Substitutions in an antibody Fv modelled against a glycosyltransferase

The target is a glycosyltransferase from Thermodesulfobacteriota.

Target sequence: MPSFQKLVILFTRYPQAGKCKTRLIPALGKDRAMMVYKELVSHILKRLDTFIASTSNTDLTIFFTGGSEQSMQEWLGHDYICEQQQGKDLGERMAMALIFGLNRKQDTLLIGSDCPGIDAAILKEGFQALQNNDLVIGPAHDGGYYLIGITGTLNPTLCSQLFTNIPWGSSIVYSETIALTEKLGLRTHILKKLHDIDTEEDLHYFYHRPHPQ

Starting Fv, numbered sequentially along each chain: VH: EVQLQESGPSLVKPSQTLSLTCSVTGDSSTKARYSWIRKFPGNKLEYMGYILFHGVTGYHPSLKSRISITRDTSKNQYYLQLNSVTTEDTATYYCARNMLKYWGQGTSVTVSS VL: DIVLTQSPATLSVTPGDSVSLSCRASQSVFNKLHWYQQKSHESPRLLIKYATRLESGIPSRFSGSGSGTDFTLSINSVETEDFGMYFCQQFFTSQLTFGGGTKLEIK

Predicted structure:
């Protein structure tokens, strides 16, 4: 019977001028680049909160780096559950965050902070896909992914292997990950592709949208 | 510093709508979650639902068909509406903030004919 | 719903005694558990957050321990102002739940 919880993980970096959205710094300066990052996180959090409110047994945990629990609370308030990212590189940090969900037997969606197009429909499709798949992935236009999710019964060793020897930061991250899922025999569902906000040219995908509610 | 105060009727007839107000002073931060909790006779506490800083609401599934939580940010007030009440809704009602760190003093509501 | 079972239901003690109150969760809530005190005709007061962290302004005679499914609130040398109800509360899920409470009363 349903003691399972669904888990949404938001990966974040505590905002610091000079350390977030660095490809925007030449065009906007470090302070405005940091503000773009903050606005993206706020936008995405509102959409995640809307999804959480519309479902039962779904939790949200923010996994952060670059700050402390206190600094995250000063930024986002005291109403979010925050955990520190653990691991030496992005792959290890994502694997450990997903294993956090596996230890709880939770179907888990891990989501980045770069794609403002994430919404409740994508999240619902993602969790529905995990009923019949091991893995779900949402590709980003930059050649990475904005979402990776696993069923709560996935073998933790297979979960860790998904993030081994991936060329993080490159335009082939998604294709290398897909090749790896095929090698590992994982049933994988693909969500629609979303635009990430990384360069000045990307800004219109966020700032030319209708005003959020 | 933050202070919360519940107000509303102390007696409501069955089948009517219970309407309560939470008035907030001392801090108008827009990042806080506001919640309604009730305590039944016999000391059982029930979390009824919440409203987030951007206006999203969430409700206990057993109340979902009859509950509404709203706000007026210009008055710094938060409202609970519970439709079609029965004697089982007799309780002390609290509003709370910051993952239940700050609580109002509570208001006692009796549902009786 | 995650059920929190508190024991004992009532604990009668003399001021100066040290006591432990138990809270058991029906499934793991990790460290996502708070402890509250509620005195007669007052609202609940947060004592311990995240199972073990003492809230600002709470006397150091209060402490919390445990994780997962088993949690303990300890009071070292009970004082007369400590008598009242104590509740645990989980926030691991958005459907927050409370324990049934332990009444701490004077012997």
């Amino acid at each position: 019977m349903p003691s399972f919880q669904k888990l949404v993980i938001l990966f974040t970096r505590y905002p610091q001028a000079g350390k977030c959205k660095t490809r925007l710094i030449p065009a906007l300066g470090k302070d405005r680049a940091m503000m773009v990052y903050k606005e993206l996180v706020s936008h995405i959090l509102k959409r995640l909160d809307t999804f959480i409110a519309s479902t039962s047994n779904t939790d949200l945990t923010i996994f952060f780096t670059g700050g402390s629990e206190q600094s995250m609370q000063e930024w986002l308030g005291h109403d979010y559950i925050c955990e520190q990212q653990q691991g030496k590189d992005l792959g290890e940090r994502m694997a450990m965050a997903l294993i956090f969900g596996l230890n709880r037997k939770q179907d888990t969606l891990l989501i980045g902070s770069d794609c403002p197009g994430i919404d409740a429909a994508i999240l619902k499709e993602g969790f529905q896909a995990l009923q019949n798949n091991d893995l779900v992935i949402g590709p980003a236009h930059d050649g990475g992914y904005y979402l990776i999710g696993i069923t709560g019964t996935l073998n933790p060793t297979l979960c860790s292997q998904l993030f081994t020897n991936i060329p993080w930061g490159s335009s082939i991250v998604y294709s290398e990950t897909i090749a790896l899922t095929e090698k590992l025999g994982l049933r994988t569902h693909i969500l629609k592709k979303l635009h990430d906000i990384d360069t000045e040219e990307d800004l219109h995908y966020f700032y030319h949208r209708p005003h959020p509610q | 510093e933050v202070q919360l105060q519940e107000s509303g009727p102390s007696l409501v007839k069955p089948s009517q709508t219970l309407s309560l107000t939470c008035s907030v002073t001392g801090d108008s931060s827009t990042k806080a979650r506001y919640s309604w909790i009730r305590k039944f006779p016999g000391n059982k506490l029930e979390y009824m639902g919440y409203i987030l800083f951007h206006g999203v609401t969430g409700y206990h599934p057993s109340l979902k068909s009859r509950i509404s939580i709203t706000r007026d940010t210009s008055k710094n007030q938060y409202y609970l509406q519970l439709n079609s009440v029965t004697t089982e809704d007799t309780a002390t009602y609290y509003c709370a903030r910051n993952m239940l760190k700050y609580w109002g003093q509570g208001t006692s509501v009796t549902v009786s004919s | 719903d995650i059920v929190l079972t508190q024991s004992p239901a009532t604990l009668s003690v003399t001021p100066g005694d040290s006591v432990s109150l138990s809270c058991r969760a029906s499934q793991s809530v990790f460290n996502k558990l708070h402890w509250y005190q509620q005195k007669s005709h007052e609202s609940p007061r947060l004592l311990i957050k995240y199972a073990t962290r003492l809230e600002s302004g709470i006397p150091s005679r209060f402490s919390g321990s445990g994780s997962g499914t088993d949690f303990t609130l300890s009071i070292n040398s009970v004082e007369t102002e400590d008598f009242g109800m104590y509740f645990c509360q989980q926030f691991f899920t958005s459907q927050l739940t409370f324990g049934g409470g332990t009444k701490l009363e004077i012997k």

All structures and binding effects described here are predicted by computation, and none has been measured.

The first mutant carries light-chain F30Q in CDR-L1, where Phe30 lies against Arg104 on a target helix. Predicted binding is reduced relative to the starting design, which remains the parent. The mutant cannot be placed reliably on the target, but a flexible, polar amide may be a poor replacement for a ring that covers the nonpolar part of an arginine.

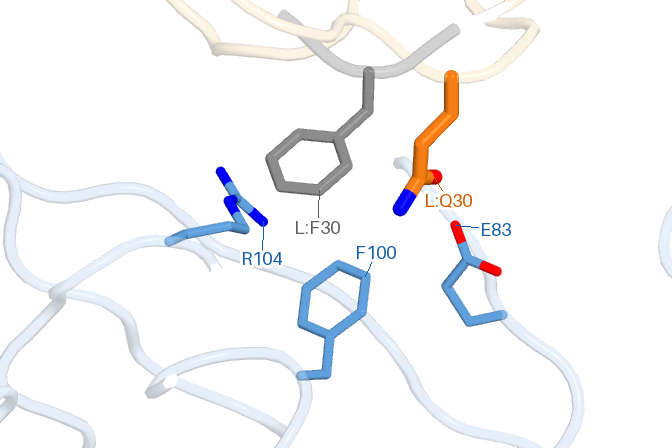
Light-chain F30Q with target Glu83, Phe100 and Arg104, showing the old side chain in gray, the new one in orange and target residues in blue. The close-ups each come from a single predicted structure, whose polar contacts are dashed; only those that persist from model to model count as bonds in the text.

Heavy-chain A32G removes a methyl group from a CDR-H1 residue that only grazes target Asp79. The calculation disfavors it, and the binding mode becomes uncertain. So faint a contact hardly explains the result, although glycine could loosen the loop.

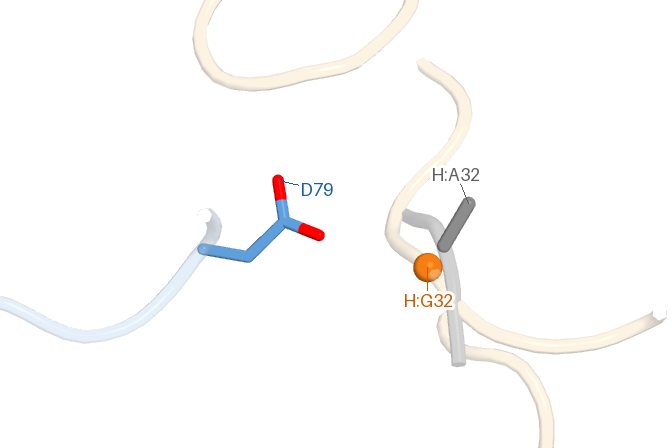
Heavy-chain A32G with target Asp79.

In CDR-H2, heavy-chain F53I replaces a ring that rests on Tyr80, in a target loop. This mutant is predicted to bind more weakly and is set aside. No dependable arrangement emerges, but a β-branched side chain may meet the tyrosine less well than an aromatic one.

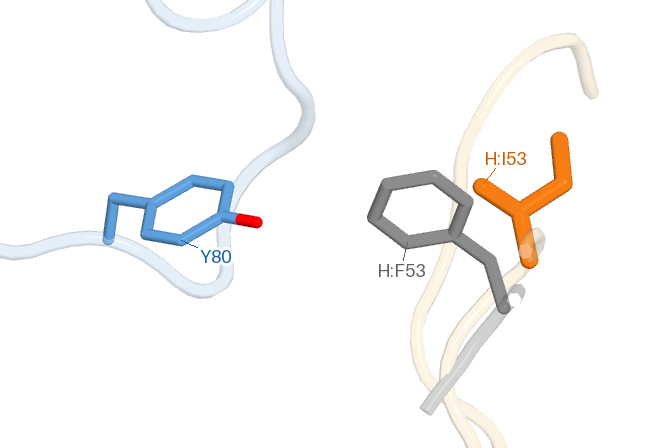
Heavy-chain F53I with target Tyr80.

Heavy-chain K31I alters a CDR-H1 lysine that hydrogen-bonds to the backbone of target Trp75. The substitution is computed to be unfavorable and is not kept. The modelled complex is unreliable, though isoleucine has no side-chain donor with which to preserve that bond.

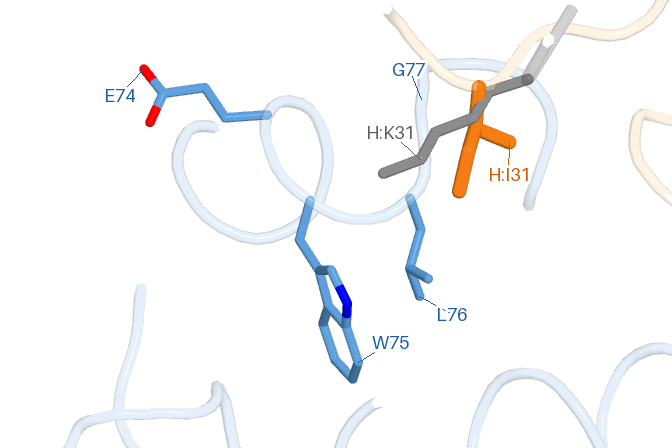
Heavy-chain K31I with target Glu74, Trp75, Leu76 and Gly77.

The next mutant combines heavy-chain R33S + light-chain F30W. Heavy-chain Arg33, in CDR-H1, lies against target Asp79 and hydrogen-bonds to it through the backbone, while light-chain Phe30 contacts target Arg104. Predicted binding is reduced, so the parent stands. Lost positive charge near the aspartate or an oversized ring could be responsible, but the docking is uncertain and the two effects cannot be separated.

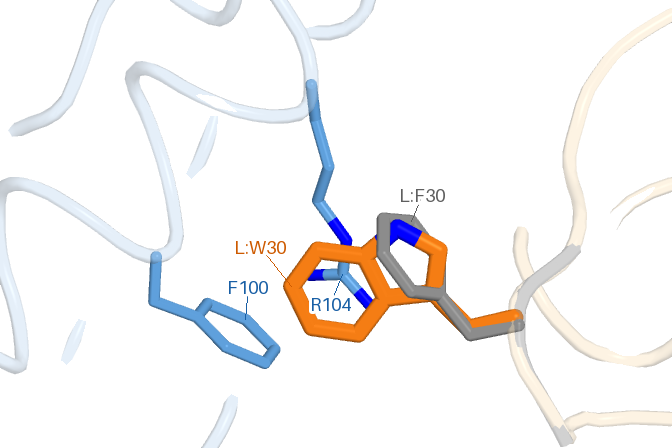
Light-chain F30W, overlaid on the parent's pose, with target Phe100 and Arg104.

Light-chain F92Y adds a hydroxyl to a CDR-L3 ring that also sits against target Arg104. It is disfavored by the calculation and dropped. With no trustworthy model of this complex, it is unclear why so small an addition matters.

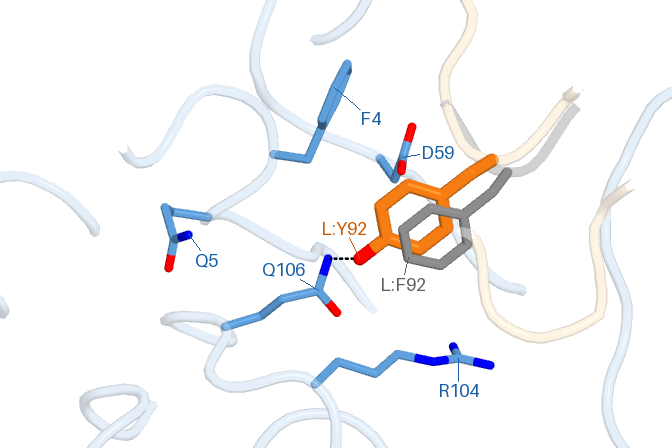
Light-chain F92Y with target Gln5, Asp59 and Arg104.

Heavy-chain R33K exchanges one basic residue for another at the contact with target Asp79. The mutant is predicted to bind much more tightly and becomes the parent. Lys33 keeps both the backbone hydrogen bond and the packing, so the contacts do not explain the gain. Its smaller cationic group may simply fit more easily beside the acidic residue.

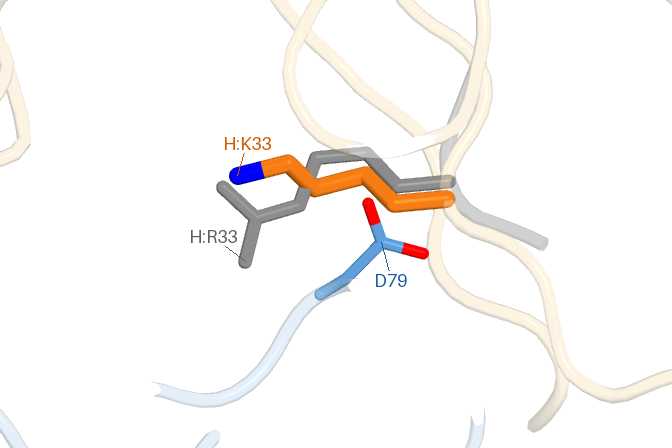
Heavy-chain R33K with target Asp79.

Light-chain K32R makes the opposite exchange in CDR-L1. In the current parent, Lys32 leans on target Ile81 and lies close to the like charge of target Arg104. Predicted binding is improved, and the substitution is carried forward. Arg32 retains the Ile81 contact and hydrogen-bonds to Thr61 on a target strand, and the close approach to Arg104 is no longer seen. The longer side chain probably brings its charge to a more suitable spot.

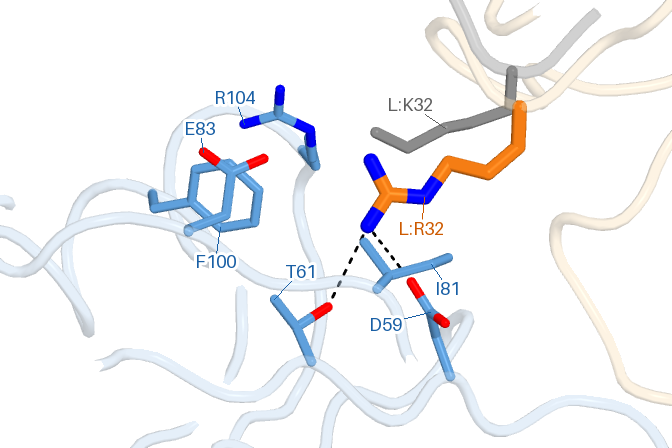
Light-chain K32R with target Thr61, Ile81, Glu83 and Arg104.

Heavy-chain K33D reverses the charge of the residue lying against target Asp79. It is computed to be strongly unfavorable, and Lys33 stays. The mutant has no well-defined position on the target. Repulsion between carboxylates is a likely cause, consistent with both lysine and arginine being accommodated here.

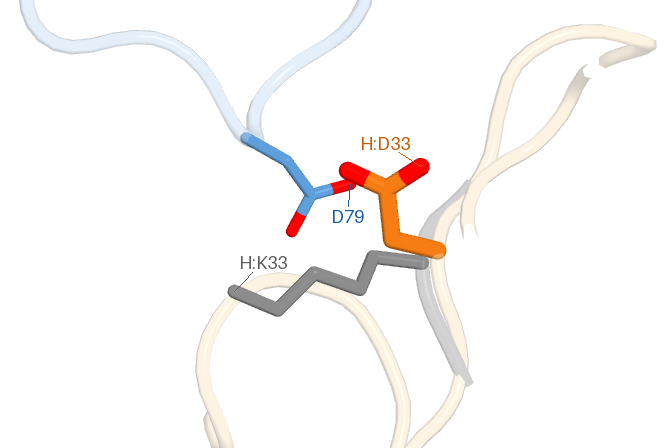
Heavy-chain K33D, overlaid on the parent's pose, with target Asp79.

Heavy-chain G58A adds a methyl group in CDR-H2, where Gly58 scarcely reaches Ala53 on a target helix. The calculation favors this mutant, which becomes the parent. Ala58 now packs against Ala53, suggesting that the methyl fills a small nonpolar gap.

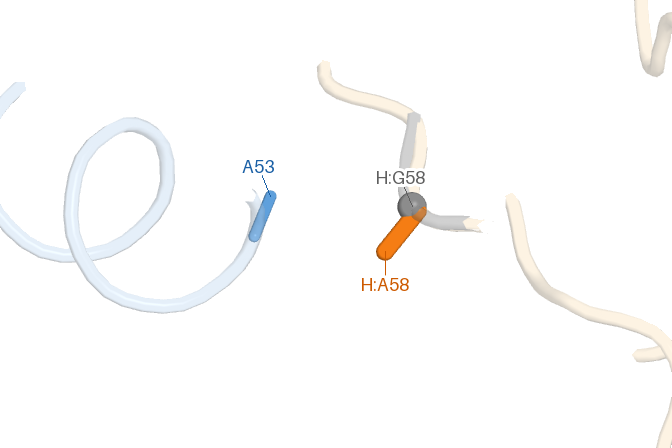
Heavy-chain G58A with target Ala53.

Heavy-chain T57I + light-chain F92S changes both chains. Heavy-chain Thr57, in CDR-H2, is at the fringe of target Ala53, and light-chain Phe92 rests on target Gln5 in this parent. The pair is predicted to bind more tightly, and both substitutions are kept. Heavy-chain Ile57 remains peripheral, whereas light-chain Ser92 forms a backbone hydrogen bond with target Arg104. A small side chain may allow a closer approach than phenylalanine or tyrosine does, but neither substitution is tested alone, so neither can take the credit.

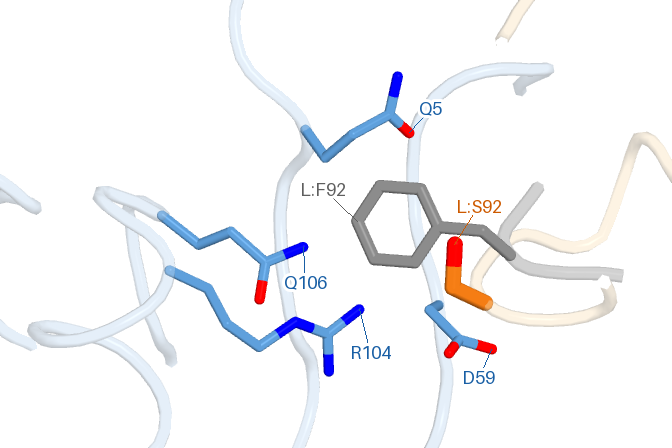
Light-chain F92S with target Gln5, Asp59 and Arg104.

Two side chains are trimmed in heavy-chain M99G + light-chain F30A. Heavy-chain Met99, in CDR-H3, packs against target Asp79 and makes a backbone hydrogen bond with it, and light-chain Phe30 now spans target Phe100 and Arg104. Predicted binding is reduced, and the parent is retained. Gly99 only brushes Asp79, and Ala30 has no persistent contact with the target. Lost packing at either site, or at both, could account for the decline.

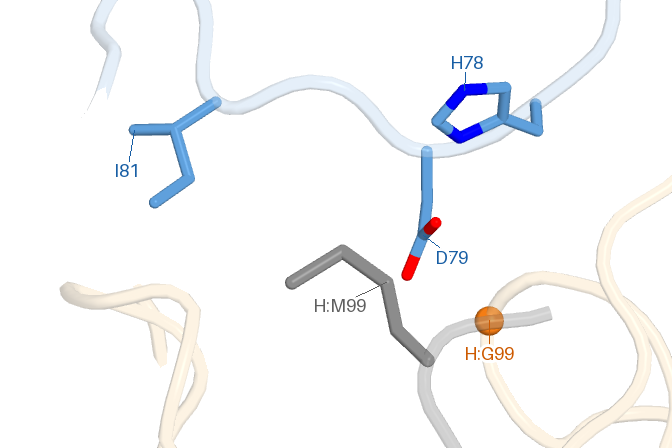
Heavy-chain M99G with target His78, Asp79 and Ile81.

Light-chain F30L puts an aliphatic side chain in place of the ring against target Phe100 and Arg104. Predicted binding is essentially unchanged, and Phe30 stays. Leu30 reaches the same residues. Alongside the glutamine mutant, this suggests that the site prefers a fairly large hydrophobic group, which need not be aromatic.

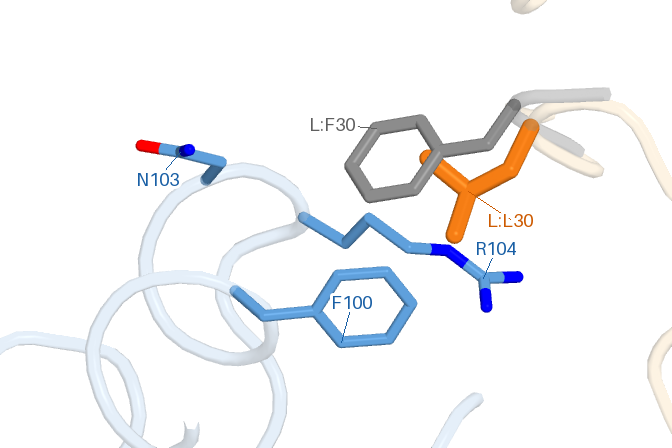
Light-chain F30L with target Phe100, Asn103 and Arg104.

Heavy-chain L52T + F53W alters adjacent CDR-H2 residues. Leu52 lies against target Asp49, and Phe53 makes only marginal contact with target Tyr80 in this parent. The calculation neither favors nor disfavors the pair, which is not adopted. Thr52 still meets Asp49, and Trp53 hydrogen-bonds to Tyr80. Nearby, heavy-chain His54 trades its packing on target Asp49 for packing on target Leu45, so gains and losses may cancel.

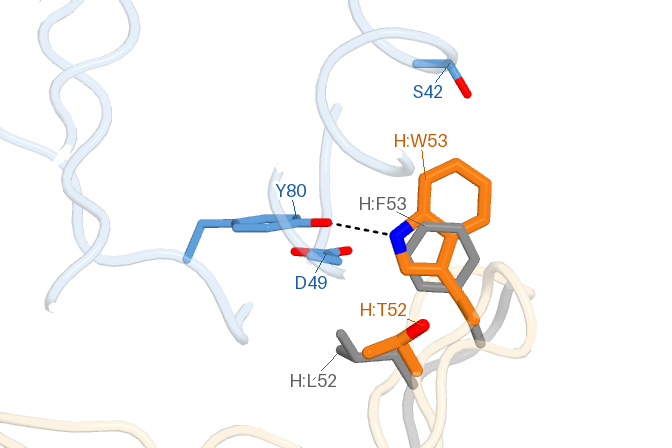
Heavy-chain L52T + F53W with target Ser42, Asp49 and Tyr80.

Light-chain R32G removes a side chain that packs against target Ile81 and, in the current parent, forms a salt bridge with target Glu83. The mutant is predicted to bind far more weakly and is discarded. Gly32 hardly reaches Ile81, and the Fv shifts on the target. Heavy-chain Lys33 and Met99 lose their backbone hydrogen bonds with target Asp79, and light-chain Arg53 loses its salt bridge with target Glu69. Heavy-chain Lys33 gains a salt bridge to Asp79 and packing on target His78, and heavy-chain Lys31 meets target Gly77, but these evidently do not compensate. Light-chain Arg32 thus appears to help hold the whole Fv in position.

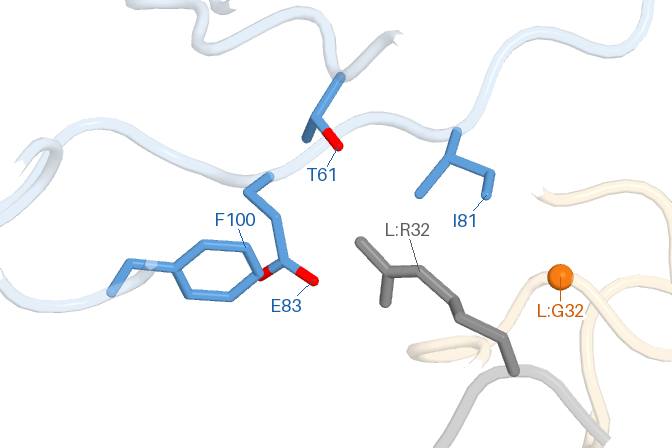
Light-chain R32G with target Thr61, Ile81, Glu83 and Phe100.

Heavy-chain K31R lengthens the residue that hydrogen-bonds to the backbone of target Trp75 and now also rests on target Leu76. Predicted binding is about the same, so Lys31 is retained. Arg31 keeps these interactions and adds a hydrogen bond to target Ser42, without evident benefit. Given the isoleucine result, a long side chain ending in a donor seems to be what matters.

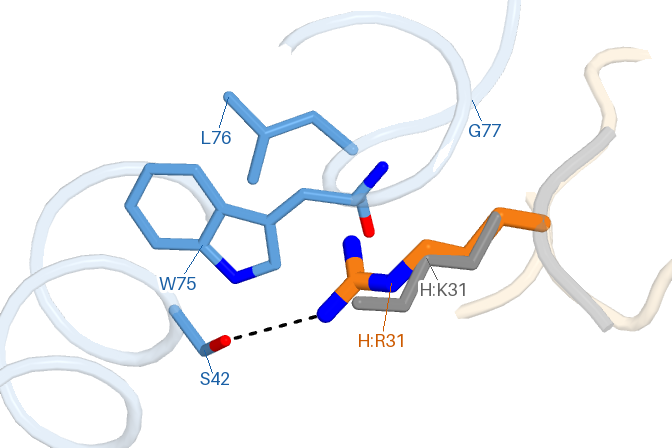
Heavy-chain K31R with target Ser42, Trp75, Leu76 and Gly77.

The best design overall carries heavy-chain R33K + T57I + G58A and light-chain K32R + F92S. It is predicted to bind much more tightly than the starting Fv, and its interface is modelled with confidence.

Final sequences: VH: EVQLQESGPSLVKPSQTLSLTCSVTGDSSTKAKYSWIRKFPGNKLEYMGYILFHGVIAYHPSLKSRISITRDTSKNQYYLQLNSVTTEDTATYYCARNMLKYWGQGTSVTVSS VL: DIVLTQSPATLSVTPGDSVSLSCRASQSVFNRLHWYQQKSHESPRLLIKYATRLESGIPSRFSGSGSGTDFTLSINSVETEDFGMYFCQQFSTSQLTFGGGTKLEIK

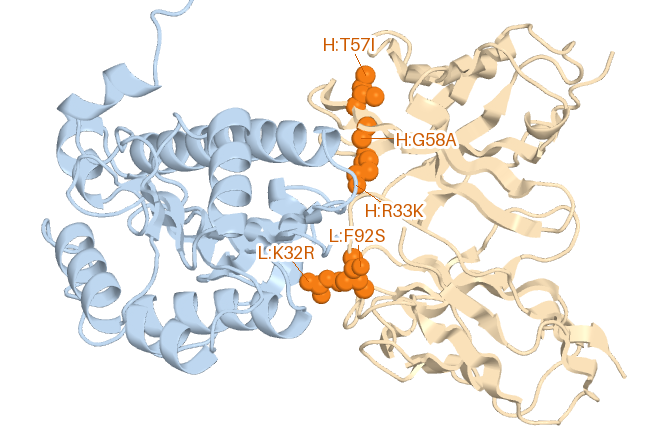
The final complex, with the target in pale blue, the Fv in pale orange and side chains that differ from the start as orange spheres.

The predictions favor a binder anchored on the target stretch from Trp75 to Glu83. At heavy-chain position 33, beside target Asp79, lysine is clearly preferred to arginine, and heavy-chain Met99 adds packing and a backbone hydrogen bond to the same aspartate. At light-chain position 32, arginine does best, lying on target Ile81 within reach of Thr61 or Glu83. Heavy-chain position 31 accepts either lysine or arginine as a donor to the target Trp75 backbone.

Around this core, the calculations favor phenylalanine or leucine at light-chain position 30 against target Phe100 and Arg104, an aromatic residue at heavy-chain position 53 near target Tyr80, and alanine at heavy-chain position 58 against target Ala53. Light-chain Ser92 and heavy-chain Ile57 are supported only as a pair. Heavy-chain Leu52, His54 and Val56 cover the target helix bearing Lys46, Asp49 and Thr50, and light-chain Arg53 pairs with target Glu69, though none of these is varied alone.

The predictions argue most strongly against aspartate at heavy-chain position 33 and glycine at light-chain position 32. They also disfavor isoleucine at heavy-chain positions 31 and 53, glycine at heavy-chain position 32, glutamine at light-chain position 30 and tyrosine at light-chain position 92.